Mutating an antibody Fv against a bacterial TusA family sulfurtransferase

The target, a TusA family sulfurtransferase: MSEAPLAVDGELDTFGMCCPMPIYATSQKLKELAAGQVLKVSSDDPGFLKDLPAWCKQTGNPCLRIGEEESGEYVGYVCKQ

The starting Fv, with heavy (HC) and light (LC) chains each numbered sequentially: VH: QVQLQQSRAELARPGASVKMSCKASGYAVSITRIQWVKQRPGQALEWIGYISLLYDKTKNNQKFKDKATLTADKSSSTAYMQLSSLTSDDSAVYYCARYYHQILYWGQGTTLTVSS VL: DIVLTQSPAILSVTPGDSVSLSCRASQSRTNPPHWYQQRSHESPRLLITYNNELASGIPSRFSGNGSGTDFTLNINSVETEDFGMYFCQQRLGLRLTFGGGTKLEIK

Modelled complex:
Amino acid sequence: MSEAPLAVDGELDTFGMCCPMPIYATSQKLKELAAGQVLKVSSDDPGFLKDLPAWCKQTGNPCLRIGEEESGEYVGYVCKQ
Amino acid sequence: QVQLQQSRAELARPGASVKMSCKASGYAVSITRIQWVKQRPGQALEWIGYISLLYDKTKNNQKFKDKATLTADKSSSTAYMQLSSLTSDDSAVYYCARYYHQILYWGQGTTLTVSS
Amino acid sequence: DIVLTQSPAILSVTPGDSVSLSCRASQSRTNPPHWYQQRSHESPRLLITYNNELASGIPSRFSGNGSGTDFTLNINSVETEDFGMYFCQQRLGLRLTFGGGTKLEIK
Repeated sequence: MSEAPLAVDGELDTFGMCCPMPIYATSQKLKELAAGQVLKVSSDDPGFLKDLPAWCKQTGNPCLRIGEEESGEYVGYVCKQ
Repeated sequence: QVQLQQSRAELARPGASVKMSCKASGYAVSITRIQWVKQRPGQALEWIGYISLLYDKTKNNQKFKDKATLTADKSSSTAYMQLSSLTSDDSAVYYCARYYHQILYWGQGTTLTVSS
Repeated sequence: DIVLTQSPAILSVTPGDSVSLSCRASQSRTNPPHWYQQRSHESPRLLITYNNELASGIPSRFSGNGSGTDFTLNINSVETEDFGMYFCQQRLGLRLTFGGGTKLEIK
């Protein structure tokens, strides 16, 4: 359940990927987006909650929102710079 | 190839508890995430829950929250499921499964028979 | 929660017939479904991934199609080895959702 949905321009499913592959896949998918566009990234890895914001800070692509959804998965929203 | 080896069939009495296992082997087993699924004879598969071996983090289907307890032993790459307060409705085959690149790979199943 | 409704529940056919099995999802936002075959006393066997991609080693007589909420598994010229149960499966977050299944049996 989403209280305040963000508009998204792309989606990426990283279920089953091992660290660091969810972050690598995110970086590759962002290349397909234009500056200012938002990518929704889904993961089943608890480590994603720490890894994605760290990568976003390092690369300057803002992590607009990240958390555990009611359906149990971890979802991050990354804005392409 | 990913492999999941499940424990042998169980026979139990109503009211008892059983604990079954699912041992993972292959690449990166310590970060394996295991799903558990129930199937009564002739019926649909039902998702029980998930456990991350690395973080010992679980998520259960609410239907099974008081029935199934998921645990893990990271050092042996083994997930466990304990079923409590057994009834005949718990007689089923129980599968473990894991994702590899968004595809589920299944264990062979453990049959539980609960009889008086 | 996602509900997957499969129809028919039982499909009785003669080898050589071509058949279609239906899977309808209650929502269209989930990943495309996967299709599994399950023979008696066996674990589910993956047939189709992502709605329409044939899994490794699966004969080309199997195919999948559909979009949105309506998906179909096709078996062209059923062989005797094809009798058994067929399930569709989708994921919503961590939750695995399975259809009720279609039993394919010999007429």

Every structure, and every gain or loss in binding, was computed rather than measured.

1. When HC T32F/Y99D was introduced into the starting design, predicted binding declined sharply. HC Y99 had rested against target F15, while HC T32 had no stable contact. The variant could not be placed reliably, but a small carboxylate seemed a poor substitute for a ring beside phenylalanine.

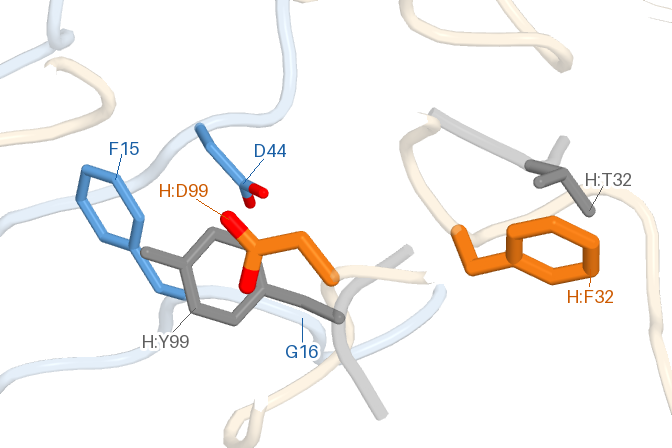
HC T32F/Y99D overlaid on the earlier pose near target F15, G16 and D44, with old side chains gray, new ones orange and target residues blue. The close-ups each come from a single predicted structure, whose polar contacts are dashed; some don't hold up in repeat predictions, and the text doesn't count them.

2. On the prediction, HC R33Y/Y99G made binding much weaker. HC R33 had formed a salt bridge with target D44, packed against D44 and D45, and hydrogen-bonded to the M17 and D44 backbones. No dependable pose emerged. Tyrosine lacks the charge and glycine offers target F15 no side chain, so either could have been responsible.

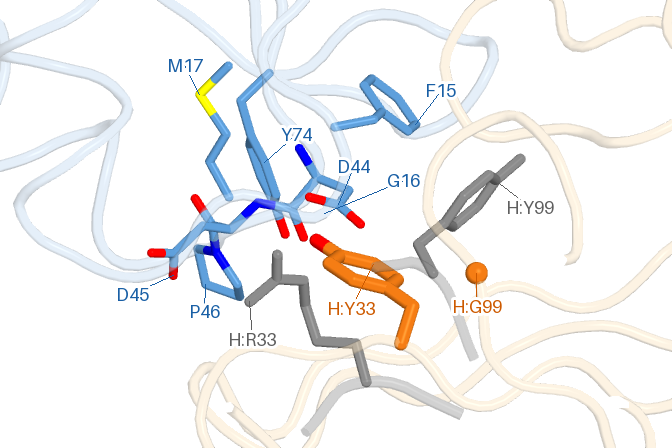
HC R33Y/Y99G overlaid on the earlier pose near target F15, M17, D44 and D45.

3. Computed affinity after HC H101N with LC L94V stood above that of the starting design. The shorter LC V94 gave up target D44 but kept its packing on F15, G72 and E73 and its backbone hydrogen bond with S71. HC 101, which had grazed target F15, G16 and M17, now grazed only F15. HC K59 traded packing on target G72 for a hydrogen bond to its backbone, and HC Q102 lost its bonds to the target D13 and F15 backbones. These contacts did not explain the gain. The variant became the incumbent.

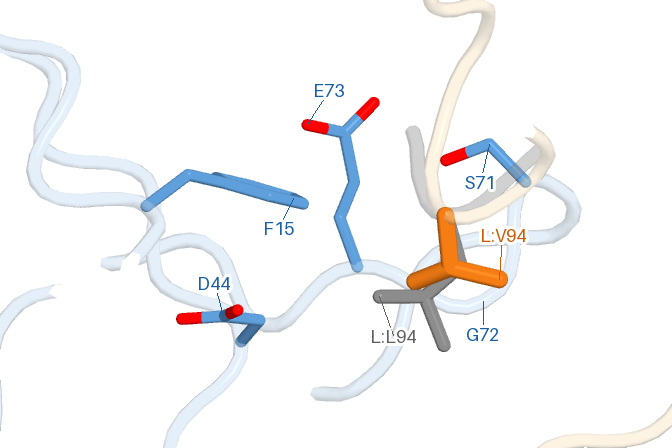
LC L94V beside target F15, D44, S71, G72 and E73.

4. Relative to the incumbent, HC I31L with LC R91A/G93L made the modelled interaction far weaker. HC I31 had packed against target C18, and LC G93 had skimmed F15, S71 and E73. LC R91 had paired with target D13 and lain against F15, neither of which alanine could readily replace. That was my main suspect, although the variant had no trustworthy pose.

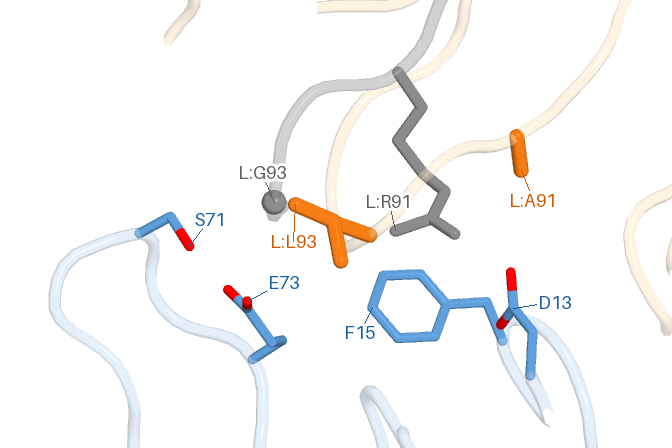
LC R91A/G93L near target D13, F15, S71 and E73.

5. Predicted binding by the variant with HC S30T/I31F and LC P32R surpassed that of the incumbent. HC F31 reached target C19 as well as C18, while HC 30 and LC 32 made no stable contact before or after. HC Y50 lost its hydrogen bond to the target D44 backbone. A broad ring against two sulfur-bearing side chains was a plausible source of the gain, though it was not tested alone. All three mutations were carried forward.

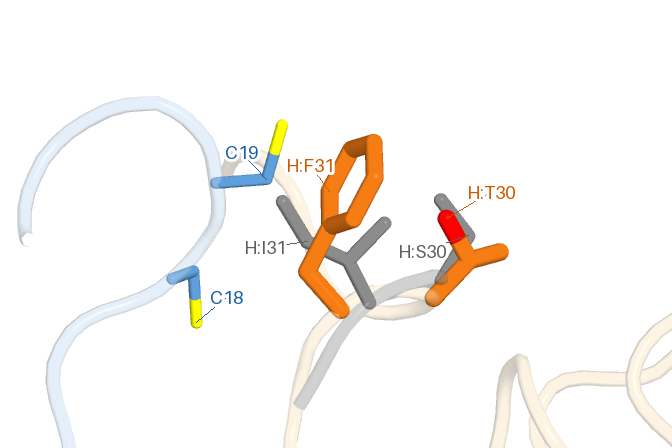
HC S30T/I31F near target C18 and C19.

6. My read of the prediction for HC Y100I with LC L92S was a gain in affinity. HC 100 only brushed target G16 as either residue, and LC 92 had no lasting contact. The differences lay elsewhere: HC R33 added a salt bridge to target D45, HC N101 gained a backbone hydrogen bond with G16, and HC Q102 packed against F15. The mutations may have helped indirectly, by settling the two CDR3 loops. This became the incumbent.

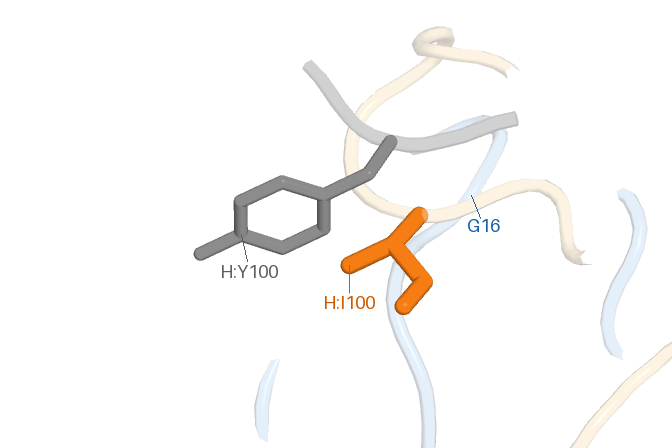
HC Y100I beside target G16.

7. When HC R33S/K57Y was introduced, modelled binding declined. The salt bridges from HC R33 to target D44 and D45 disappeared, and in a shifted pose the serine met G16 instead. HC Y57 added target C18 and D45 to the lysine's P46 contact, and HC F31 reached P20 and M21. However, HC Y55 left target P46 and G47, and HC K59 lost a salt bridge with E68. The new packing apparently could not repay those losses.

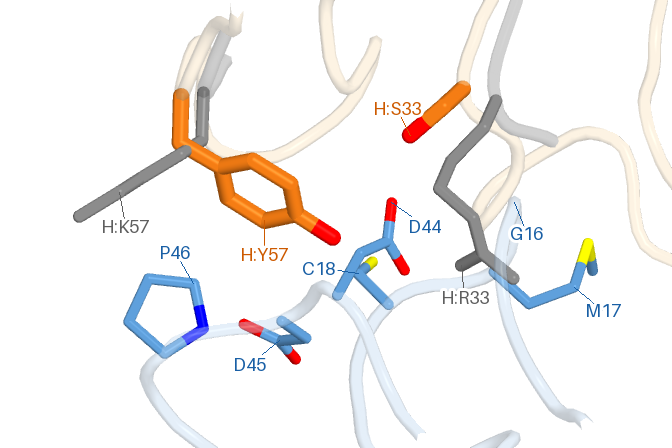
HC R33S/K57Y near target G16, C18, D44, D45 and P46, with the old binder overlaid on the new pose.

8. HC Y99D with LC P33L was predicted to make binding much weaker. HC Y99 had been covering target F15 and G16, whereas LC P33 had no stable contact. No reliable pose was found. As in round 1, an acid replaced a packing ring, though losing the proline might also have disturbed its loop.

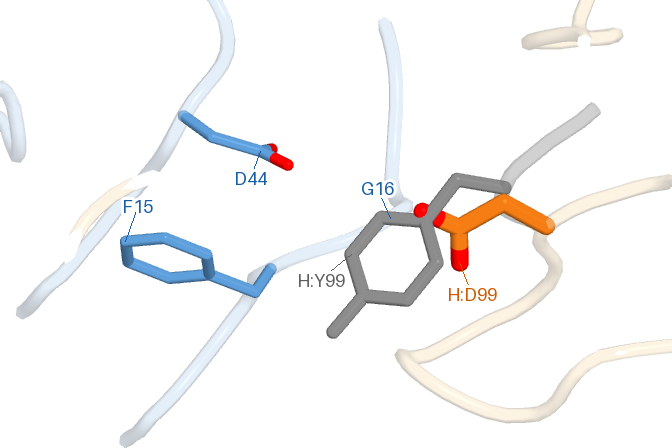
HC Y99D near target F15, G16 and D44.

9. Computed affinity after HC S52T/Y55R stood far below the incumbent's. HC S52 had packed against target P46, but threonine made no lasting contact. HC R55 kept target P46 and lost the tyrosine's contact with G47. Proline and glycine present a compact, uncharged surface that probably suited a small residue and a flat ring better than a branched residue and a flexible cation.

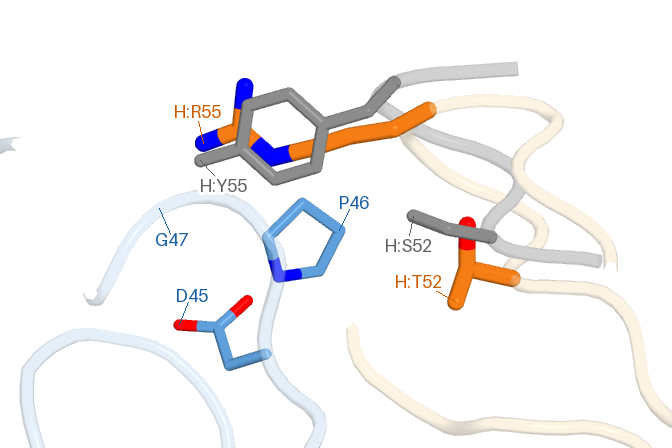
HC S52T/Y55R near target D45, P46 and G47.

10. Relative to the incumbent, HC R33I with LC G93S made the predicted interaction far weaker. The pose was too uncertain to read, but isoleucine could supply neither the arginine's salt bridges to target D44 and D45 nor its hydrogen bond to the M17 backbone. LC G93, lightly touching target F15, S71 and E73, may also have had little room for a side chain.

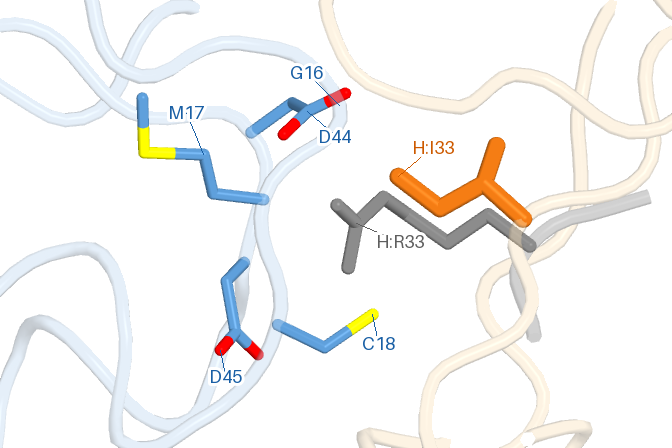
HC R33I overlaid on the earlier pose near target M17, D44 and D45.

11. Modelled binding by the HC T32F/R33S variant trailed the incumbent's by a wide margin. The pose shifted, with HC F32 finding target M17 where threonine had held nothing, and HC S33 meeting G16 instead of bridging D44 and D45. HC Y55 moved from target P46 and G47 to C18. New hydrogen bonds, from HC Y50 to target D44 and between the HC F31 and target C18 backbones, did not appear to compensate.

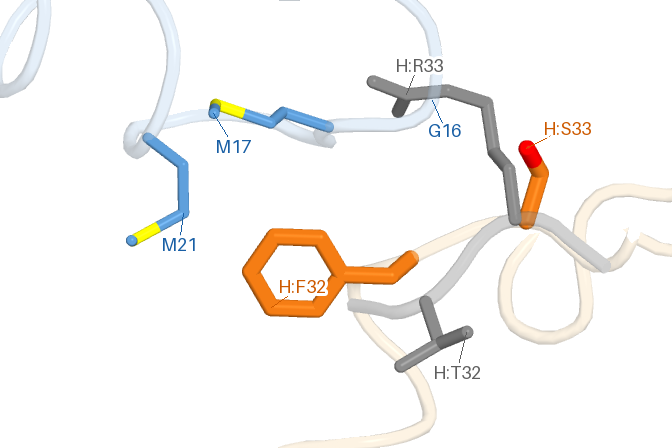
HC T32F/R33S near target G16, M17 and M21, with the old binder overlaid on the new pose.

12. For HC Y99D/I100N with LC N52S, I read the prediction as a large loss in affinity. HC I100 had only brushed target G16, and LC N52 had no stable contact. With no credible pose to inspect, the likeliest cause was again the removal of HC Y99 from target F15 and G16.

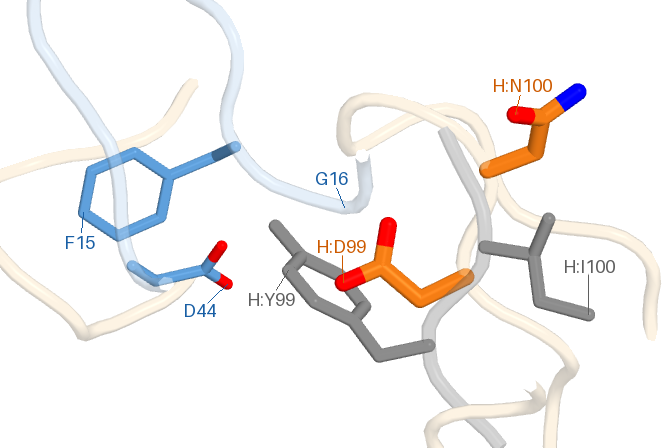
HC Y99D/I100N near target F15, G16 and D44.

13. With HC R33S/Y99D in the incumbent, predicted binding fell steeply. In a shifted pose, HC S33 offered target D44 a hydrogen bond in place of the arginine's salt bridges, and HC D99 only grazed F15 and G16. HC K57 left target P46 for E68 and Y74, HC K59 lost E68, and HC Y55 gave up G47 while bonding to D45. Removing a positive charge and adding a negative one was probably a poor match for this acidic surface.

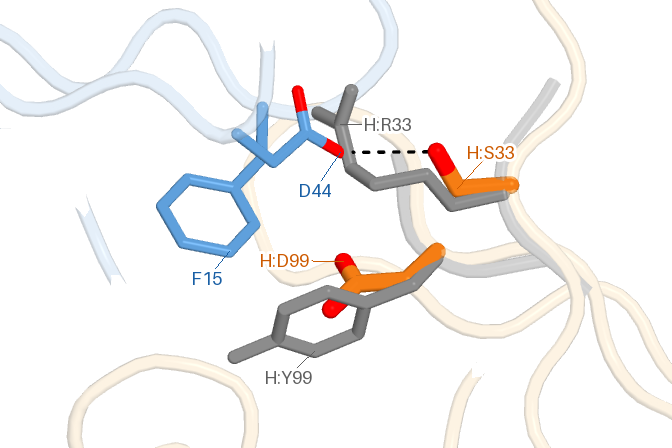
HC R33S/Y99D near target F15 and D44, with the old binder overlaid on the new pose.

14. On the prediction, HC R33S/I100N made binding much weaker. Serine again hydrogen-bonded to target D44 without replacing the salt bridges, and HC N100 lost the isoleucine's light touch on G16. HC N101 lost its backbone bond with target G16, while HC Q102 gave up F15 and merely packed against D13 instead of hydrogen-bonding to it. CDR-H3 thus seemed to loosen along with the charge pairing.

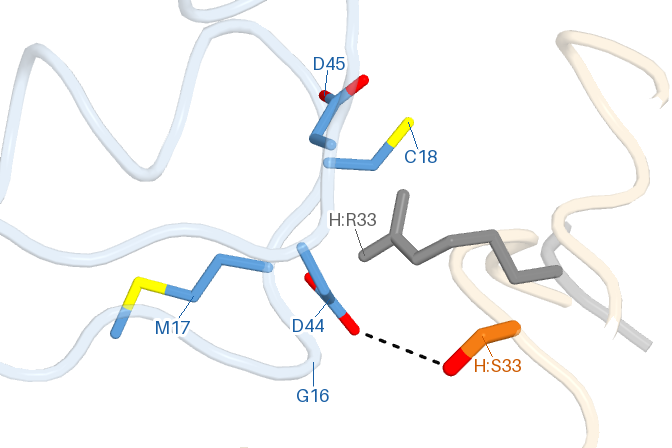
HC R33S near target G16, M17, C18, D44 and D45.

15. Computed affinity after HC F31V/I100L stood below the incumbent's. HC V31 still packed against target C18, as phenylalanine had, and HC L100 lost the marginal contact with G16. The contacts gave little explanation, although a smaller side chain covering the cysteine less well would fit round 5.

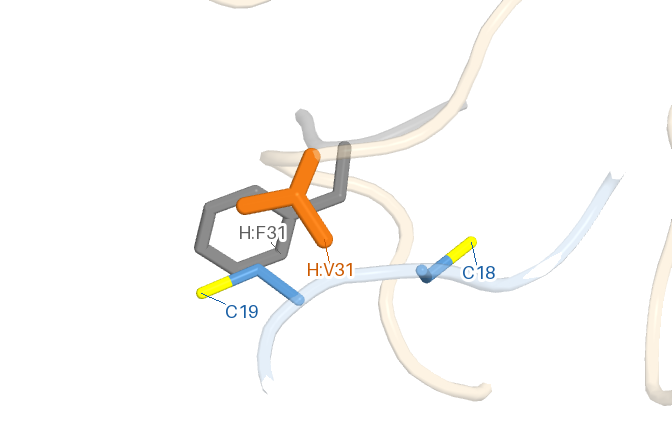
HC F31V near target C18 and C19.

16. Relative to the incumbent, HC S52Y with LC R91W made the modelled interaction far weaker. LC W91 kept the packing on target F15 but lost the arginine's salt bridges to D13 and E73. HC Y52 added target D45 to its P46 contact, while HC R33 lost D45 and HC Y55 lost G47, suggesting that the ring displaced its neighbours. New bonds from HC K57 to target E68 and Y74 did not rescue the variant.

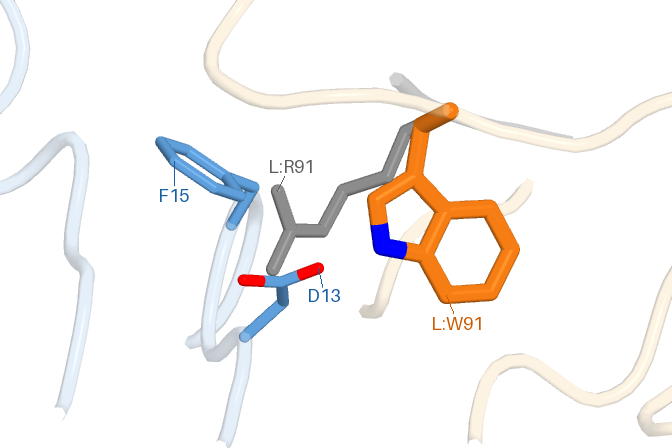
LC R91W near target D13 and F15, with the old binder overlaid on the new pose.

The best design was the one from round 6, carrying HC S30T/I31F/Y100I/H101N and LC P32R/L92S/L94V. It had a confidently modelled interface and was predicted to bind far better than the starting Fv.

Its sequence: VH: QVQLQQSRAELARPGASVKMSCKASGYAVTFTRIQWVKQRPGQALEWIGYISLLYDKTKNNQKFKDKATLTADKSSSTAYMQLSSLTSDDSAVYYCARYINQILYWGQGTTLTVSS VL: DIVLTQSPAILSVTPGDSVSLSCRASQSRTNRPHWYQQRSHESPRLLITYNNELASGIPSRFSGNGSGTDFTLNINSVETEDFGMYFCQQRSGVRLTFGGGTKLEIK

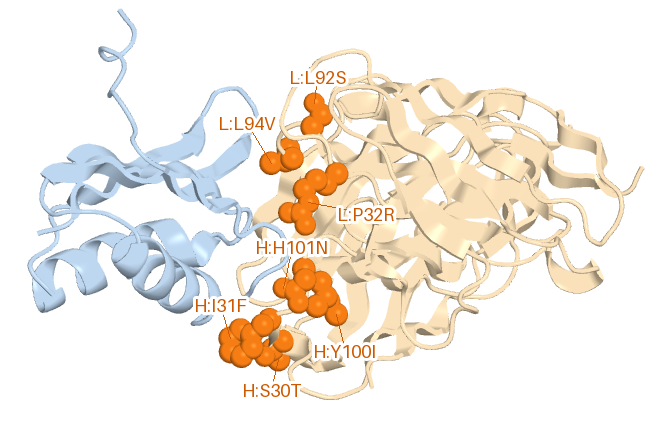
The whole final complex, with the target pale blue, the binder pale orange and side chains that differ from the start as orange spheres.

The predictions favored positive charges facing the target's acids: HC R33 at D44 and D45, and LC R91 at D13 and E73, supported by HC K59 at E68. They also favored packing around target F15 from HC Y99, HC Q102, LC R91 and LC V94, with HC N101 bonding to the G16 backbone. Target C18 appeared to suit a large hydrophobe such as HC F31, while P46 and G47 suited a small HC S52 beside the ring of HC Y55.

The changes to avoid were removing the charge at HC 33 or LC 91, putting an acid or glycine at HC 99, and enlarging HC 52. Every such variant was predicted to bind worse, though each carried other mutations, so individual blame remained an inference. The predicted gains came from keeping those residues and adjusting the positions around them.